Editing a nanobody against a Trichococcus protein kinase domain-containing protein

The target was a protein kinase domain-containing protein from Trichococcus, possibly a single domain of it: MNLFAVTEVLNEEGISHRSISPTSLRLDWLIDGASRPVIVFDLKANRITPMSDHKYMPKQDKERLRSIVRRCKLKNVH

The starting nanobody, numbered sequentially along the chain rather than by an antibody scheme, was: QVQLQESGGGLVQPGGSLRLSCAASGDLSNVESMGWYRQAPGHQRELVAVKFSDGITRYTESVKGRFTISRDNARKMVYLQMNSLKPEDTAVYYCNADIFYDTGGLLSYQEYWGQGTQVTVSS

A model of the two together, with the target as the first chain:
Amino acid sequence: MNLFAVTEVLNEEGISHRSISPTSLRLDWLIDGASRPVIVFDLKANRITPMSDHKYMPKQDKERLRSIVRRCKLKNVH
Amino acid sequence: QVQLQESGGGLVQPGGSLRLSCAASGDLSNVESMGWYRQAPGHQRELVAVKFSDGITRYTESVKGRFTISRDNARKMVYLQMNSLKPEDTAVYYCNADIFYDTGGLLSYQEYWGQGTQVTVSS
Repeated sequence: MNLFAVTEVLNEEGISHRSISPTSLRLDWLIDGASRPVIVFDLKANRITPMSDHKYMPKQDKERLRSIVRRCKLKNVH
Repeated sequence: QVQLQESGGGLVQPGGSLRLSCAASGDLSNVESMGWYRQAPGHQRELVAVKFSDGITRYTESVKGRFTISRDNARKMVYLQMNSLKPEDTAVYYCNADIFYDTGGLLSYQEYWGQGTQVTVSS
């Protein structure tokens, strides 16, 4: 996945994120009043890897993450 | 792990047809989508067609009406029927699969790619 397409979708969804390398983003979620890192989006490998606080995400937010990946794929941007 | 193997590429004249096949193996119980990409020399790899687990399909504009993606779930196959082929369709075609894994409430995502099959449209 391409960095521009992914960050555009994340901004449209209002999801906090930061670059942790030229090819990776960390997504942060508000959980129990604190912003917590929940996943790494590895754009070079096109992979989402959960971090330890991912287990505290509400189920609806995990389903939202599936929708985000689909939207990134449909952007058709390289 | 998932493995994808394409077949059906070759040399064809303009206006001709080819059917690409992609055989999938491994754990496919959580496949979110399967599709086809292509890459011509000097170009970036581009999406051609994708079929999602809920049946939604999308095509790049240049192939709409000419290409059809289909799936045979029993045989773990995905196909790309390519009709009215043009020289501009010349590329290496790659099968792609997206898989979500849910292990203990931890959601992960991985893409898988085939090795590619050459399609050449020339007189």

All structures here were computed rather than measured, so every effect on binding is a prediction.

Round 1 applied V50Y/F52Y/L107E/Y109W to the starting design, the initial incumbent. Predicted affinity fell sharply, and the variant was dropped. In CDR2, V50 had rested against target K73, and F52 against target R70, K73 and L74. In CDR3, L107 had touched target K62, L65 and R66, while Y109 lay against target M1, N46, R47, I48 and V69, its backbone hydrogen-bonded to that of target I48. The variant had no reliable placement, so the loss could not be traced to any one site.

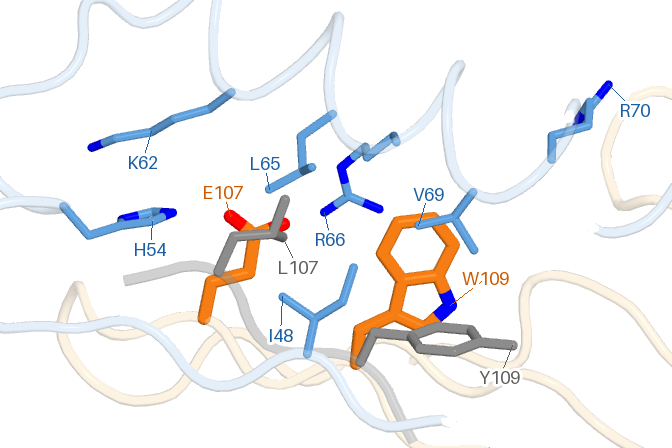
Y109W and L107E laid onto the earlier pose near target I48, K62, L65 and V69, with old side chains gray, new ones orange and target residues blue. In every panel, a dashed line is a polar contact in that particular model; some don't hold up in repeat predictions, and the text doesn't count them.

Round 2 tried F52L/F100M, and the predicted effect was negative. L52 still reached target R70 but no longer K73 or L74, whereas M100 in CDR3 kept the phenylalanine's contacts with target R66 and V69. Long lysine and arginine side chains offer hydrocarbon surface that a flat ring can cover, so reduced coverage at binder position 52 was a plausible cause, though F100M may have contributed. The incumbent stayed.

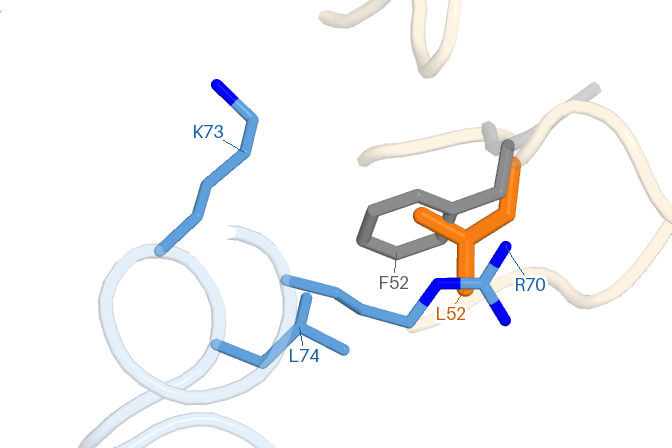
F52L beside target R70, K73 and L74.

Round 3, F52D/L107M/Y109L, came out far behind in the prediction and was discarded. The modelled binding mode was too uncertain to give new contacts. Aspartate might seem suited to target R70 and K73, but it could offer little of the nonpolar surface of F52, and the Y109 ring was removed at the same time.

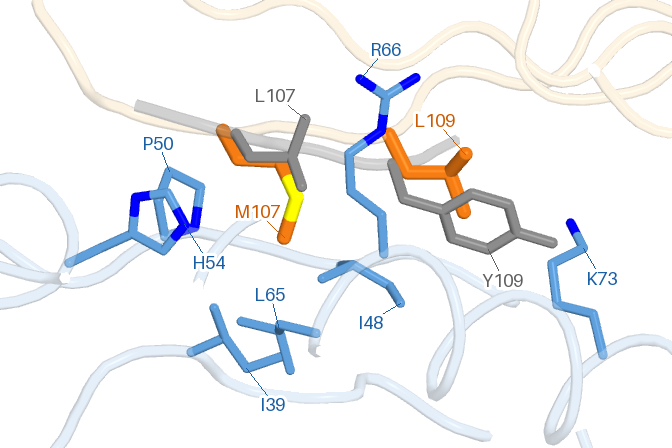
L107M and Y109L with target I48, P50, H54, L65 and R66.

Round 4 combined R58H/N96S/F100Y/Y109D for a large predicted loss, leaving the incumbent in place. R58 in CDR2 had leaned on target L74, and N96 in CDR3 had hydrogen-bonded to target K73. No dependable complex emerged. One possible cost was putting a charge where Y109 had met the nonpolar target residues I48 and V69.

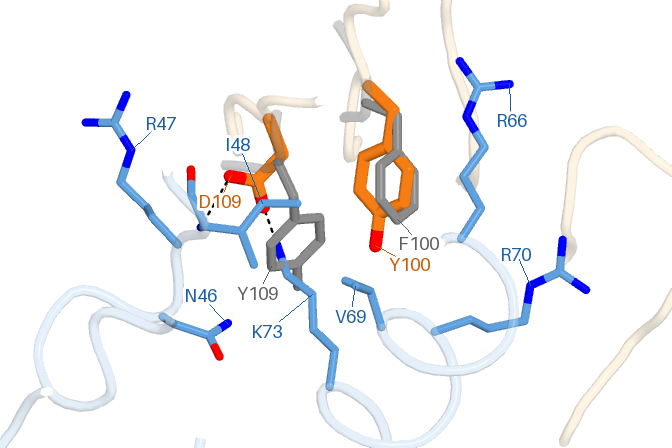
Y109D and F100Y near target N46, I48, R66 and V69.

Round 5 made the conservative edits E32D/E111Q. Predicted affinity was essentially unchanged, and the pair was not kept. In CDR1, D32 preserved the salt bridge to target R70. In CDR3, Q111 still touched and hydrogen-bonded to target N46 but gave up the salt bridge to target K73. That bridge appeared dispensable, perhaps because binder D98 already paired with the same lysine.

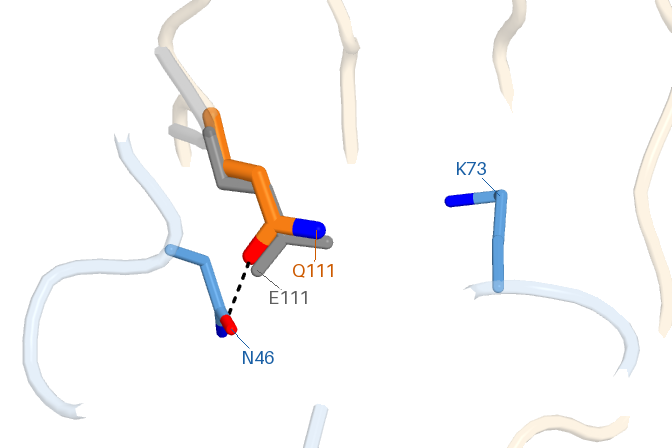
E111Q with target N46 and K73.

Round 6 tested F52Y/D102S/L107E, which was predicted to destabilize the complex severely and was set aside. D102 in CDR3 had made no consistent contact, and the other edits repeated part of round 1. The variant could not be positioned with confidence. Despite the nearby positive charges of target K62 and R66, glutamate may have been a poor substitute for a leucine that also covered target L65.

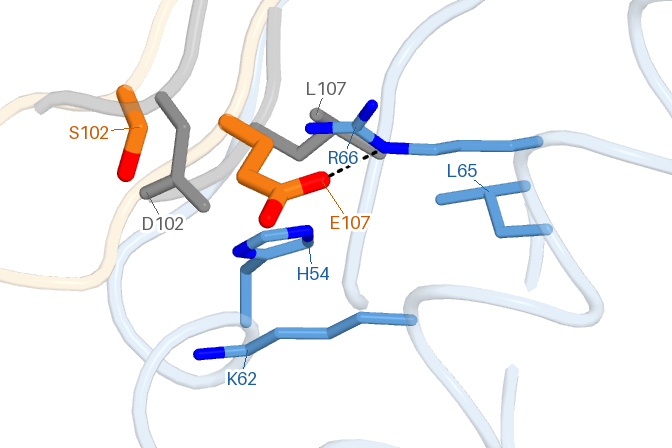
L107E and D102S near target H54, K62, L65 and R66.

Round 7 introduced R58K/L106F/E111Q, and predicted affinity rose. K58 maintained the contact with target L74. In CDR3, F106 kept the leucine's contacts with target P50, H54 and K55 and added S52, suggesting that a ring covered this patch more fully. Q111 lost the salt bridge to target K73 and formed a backbone-to-backbone hydrogen bond with target N46. Nearby, binder Q110 gained hydrogen bonds to the backbone of target A45 and N46, and L107 gained a backbone hydrogen bond to target H54, although Y109 lost touch with target N46. The credit could not be divided, and all three edits entered the incumbent.

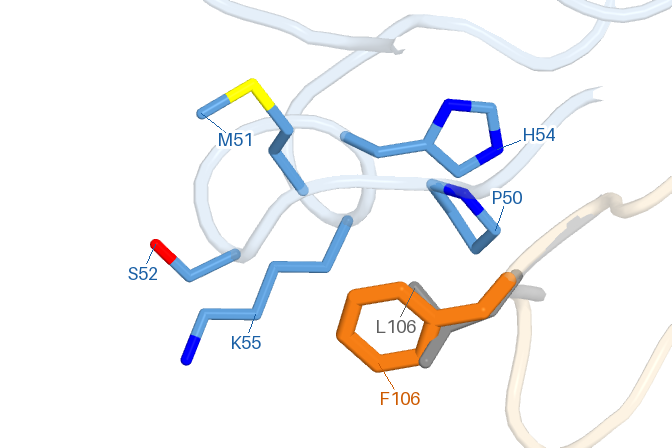
L106F against target P50, S52, H54 and K55.

Round 8 tried S33Q/F100E/Y109I/Q111S. The predicted effect was strongly negative, and nothing was carried forward. S33 in CDR1 had only grazed target K73. The new contacts were unresolved, but the variant lacked both F100 and Y109, the rings that had met target V69, which may have left that nonpolar spot poorly covered.

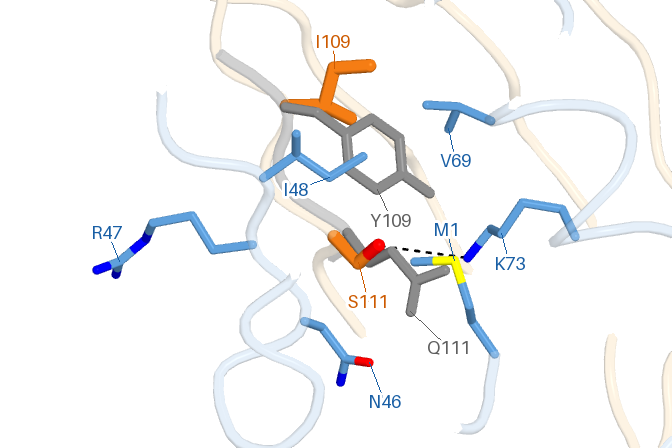
Y109I and Q111S near target M1, N46, R47, I48 and V69.

Round 9, G105I/F106V in CDR3, gave a predicted loss and was not adopted. I105 kept the glycine's backbone hydrogen bond to target K62 and added contact with target K55. The smaller V106 held target P50 and H54 but lost S52 and K55. Binder D102 picked up a salt bridge to target R66 while also coming close to the like-charged target E63. Thinner coverage at binder position 106, that repulsion, or the loss of glycine's flexibility could each have outweighed the additions.

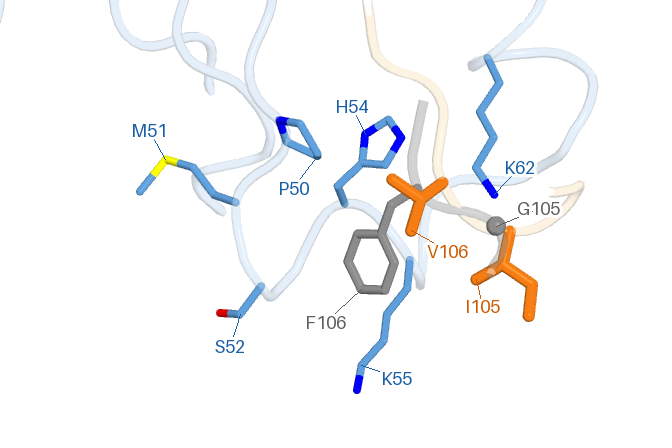
F106V and G105I with target P50, S52, H54, K55 and K62.

In round 10, S33A/Q111D came out ahead in the prediction. A33 made no persistent contact. D111 stayed against target N46, with another hydrogen bond replacing the backbone-to-backbone one. Binder L107 gained contact with target L65, and Y109 regained target N46. The benefit may have come from these neighbors settling more closely, since the edited residues' own contacts explained little. This variant became the incumbent.

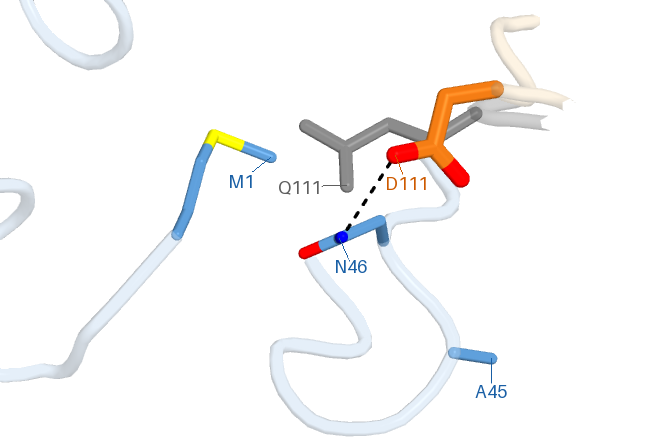
Q111D beside target M1, A45 and N46.

With E32D/F52M/D98I/L107Y in round 11, predicted affinity dropped steeply, so the incumbent stood. E32 had by then formed salt bridges to target R66 and R70, and D98 in CDR3 had both touched and paired with target K73. Isoleucine could not supply that countercharge, and the F52 ring over the same lysine was gone too. These were only possible causes, as no trustworthy structure resulted.

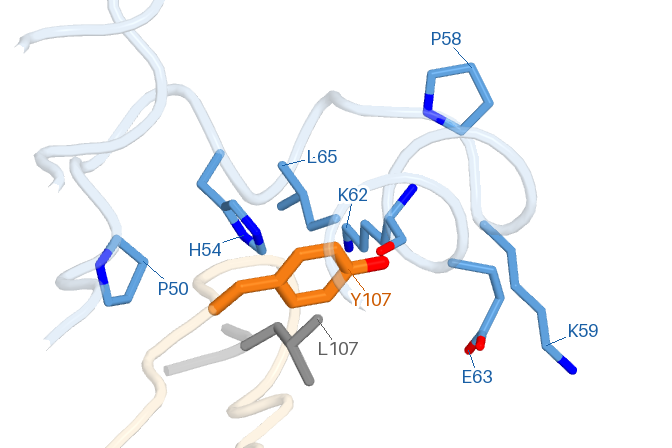
L107Y laid onto the earlier pose near target P50, H54, K62 and L65.

Round 12 brought F52H/D54N/I56Y/L107R and a large predicted loss. In CDR2, D54 had formed a salt bridge with target R70, which I56 merely brushed. The variant's position was uncertain, but it removed an acid and put an arginine near target K62 and R66, probably an unfavorable shift against so positive a surface. It was dropped.

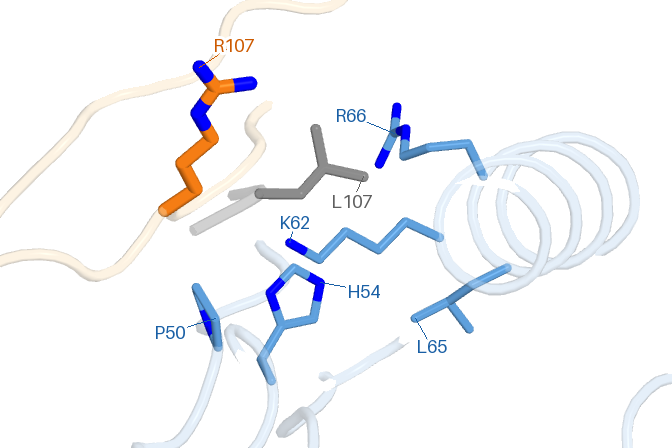
L107R near target H54, K62, L65 and R66.

Round 13, D98N/F100Y/D111M, also fell far behind in the prediction and was discarded. Asparagine could not reproduce the D98 salt bridge to target K73, methionine lacked the polar group that D111 had offered target N46, and tyrosine added a hydroxyl to the ring beside target V69. Without a credible modelled complex, their effects could not be separated.

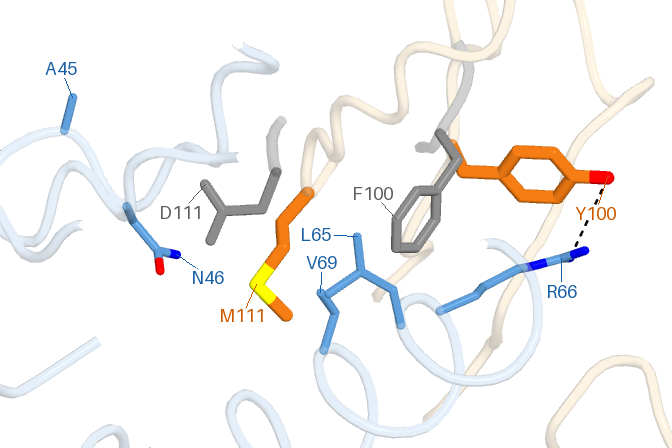
F100Y and D111M near target A45, N46, L65, R66 and V69.

Round 14 applied N30I/I56W/G104D/D111Q, which was predicted to stabilize the complex. W56 settled against target L74, where isoleucine had only skimmed target R70, a reasonable pairing of a large ring with a nonpolar side chain. I30 in CDR1 and D104 in CDR3, both positions previously without steady contact, lightly touched target R66 and K55, respectively. Q111 kept a hydrogen bond to target N46 and restored the backbone-to-backbone one. Binder S53 gained a hydrogen bond to target R66 as L107 lost contact with it. All four edits joined the incumbent. The return to glutamine suggested that binder position 111 did not require a charge.

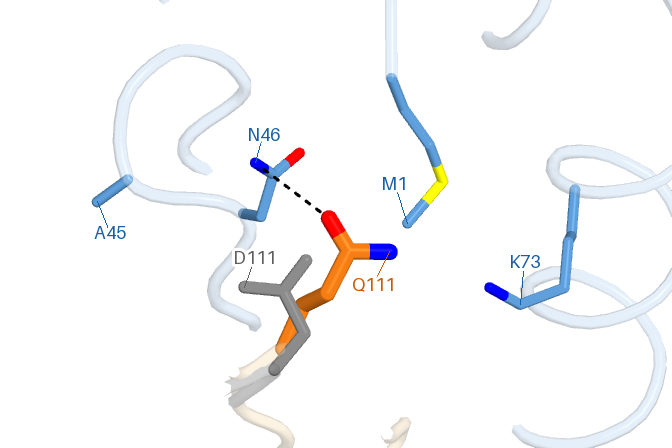
D111Q with target M1, A45, N46 and K73.

Round 15 tested I30V/F100L/F106Y/L107F, and the predicted effect was heavily negative. F100 had spanned target L65, R66 and V69, F106 had covered target P50, S52 and K55, and L107 had rested on target L65. The edits looked chemically mild, yet no convincing binding mode remained, hinting that shape mattered here as well as hydrophobicity. The incumbent was retained.

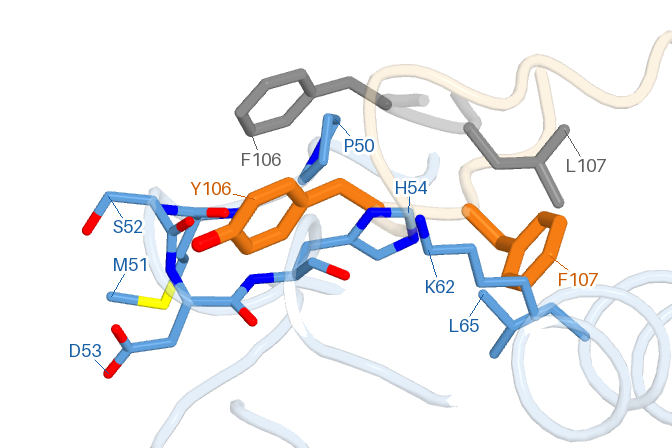
F106Y and L107F laid onto the earlier pose near target P50, S52, H54 and L65.

Round 16, N96R/D98E/F100S/L107F, lowered predicted affinity greatly and was not kept. N96 and D98 had both engaged target K73. An arginine there might have repelled the lysine, and serine lacked the bulk of F100 against target L65 and V69. The model was too uncertain to confirm either idea.

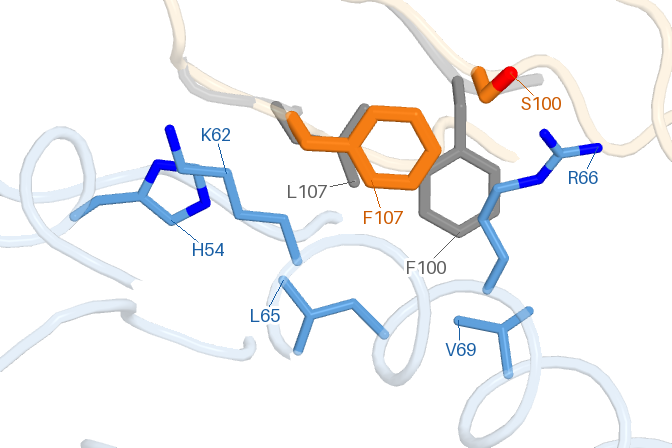
L107F and F100S laid onto the earlier pose near target K62, L65, R66 and V69.

Round 17 combined I30L/D104E/Q110M/Q111R, with a severe predicted loss. The first two positions had made only marginal contacts. Q110 in CDR3, however, had hydrogen-bonded to target R47 and the backbone of target A45 and N46, while Q111 had bonded to target N46. Disrupting this polar network was a plausible cause, although the new contacts could not be determined. The edits were abandoned.

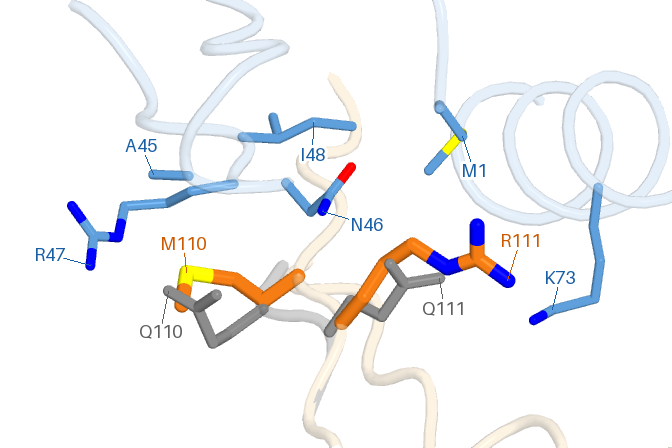
Q111R and Q110M laid onto the earlier pose near target A45, N46, R47 and K73.

In round 18, I30G/F106G/Q110Y was predicted to destabilize the complex markedly. G30 lost the faint contact with target R66, and G106 only grazed target P50 and H54, leaving the phenylalanine's patch largely uncovered. Y110 still lay against target R47 but made none of the glutamine's hydrogen bonds. Binder E32 and S53 lost their polar links to target R66, and F100 lost target L65. A new D102 salt bridge to target K62, and contacts of D98 with target K73 and L107 with target R66, apparently did not compensate. The incumbent held.

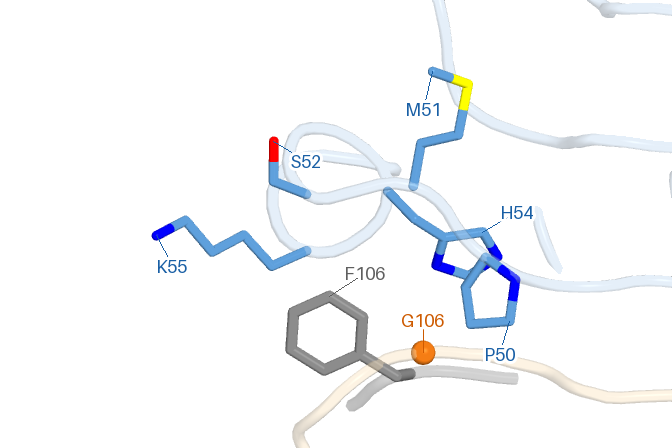
F106G with target P50, S52, H54 and K55.

Round 19 tried I30G/V50L/S108D, which came out far behind in the prediction and was dropped. V50 had sat against target K73, and S108 in CDR3 against target P50. Leucine may have crowded the lysine, or aspartate may have been ill suited beside the proline, but no well-defined complex was available to tell.

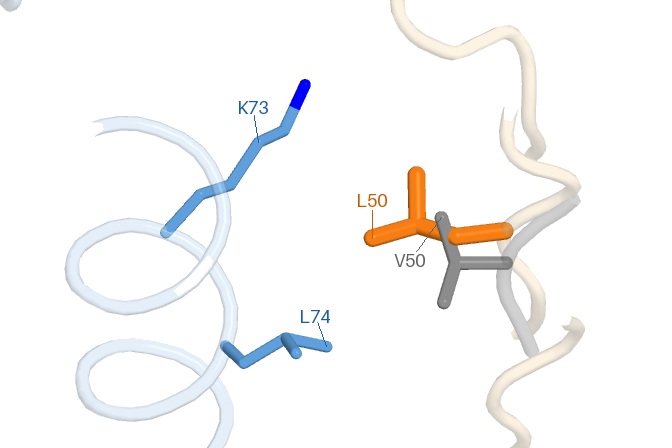
V50L near target K73 and L74.

The best design overall was the incumbent from round 14. It carried N30I/S33A/I56W/R58K/G104D/L106F/E111Q relative to the start, with a large predicted gain and a confidently modelled interface. Its sequence was: QVQLQESGGGLVQPGGSLRLSCAASGDLSIVEAMGWYRQAPGHQRELVAVKFSDGWTKYTESVKGRFTISRDNARKMVYLQMNSLKPEDTAVYYCNADIFYDTDGFLSYQQYWGQGTQVTVSS

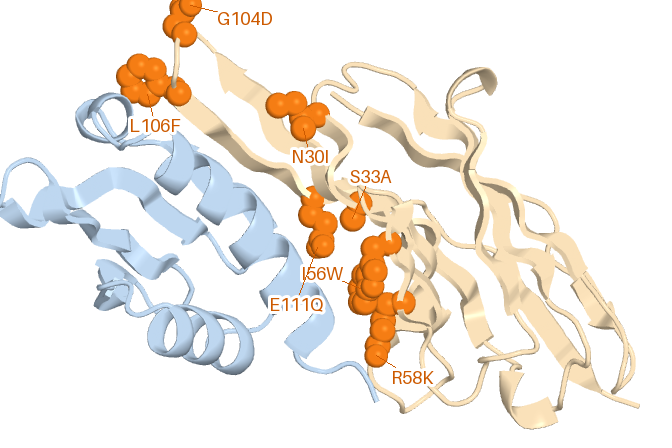
The final complex, with the target pale blue, the binder pale orange and side chains that differ from the start shown as orange spheres.

Against this target, the predictions favored a binder that met the basic helix with both acids and nonpolar surface. Binder E32 paired with target R66 and R70, D54 with target R70, and D98 with target K73, which also hydrogen-bonded to binder N96 and framework Y37. F52 covered target R70, K73 and L74, with W56 and K58 also on that leucine, while F100 and L107 covered target L65. Further along CDR3, the favored arrangement had a ring at binder position 106 over target P50, Y109 along target N46 to I48, glutamine at 110, and glutamine or aspartate at 111 to hydrogen-bond with target N46.

The predictions disfavored variants that shrank F106, removed the acid at binder position 98, or introduced arginine at the interface. Every variant that replaced F52, F100, L107 or Y109 also fell behind, even when the substitute was similar. Because edits always came in groups, these are patterns across designs rather than isolated effects of single residues.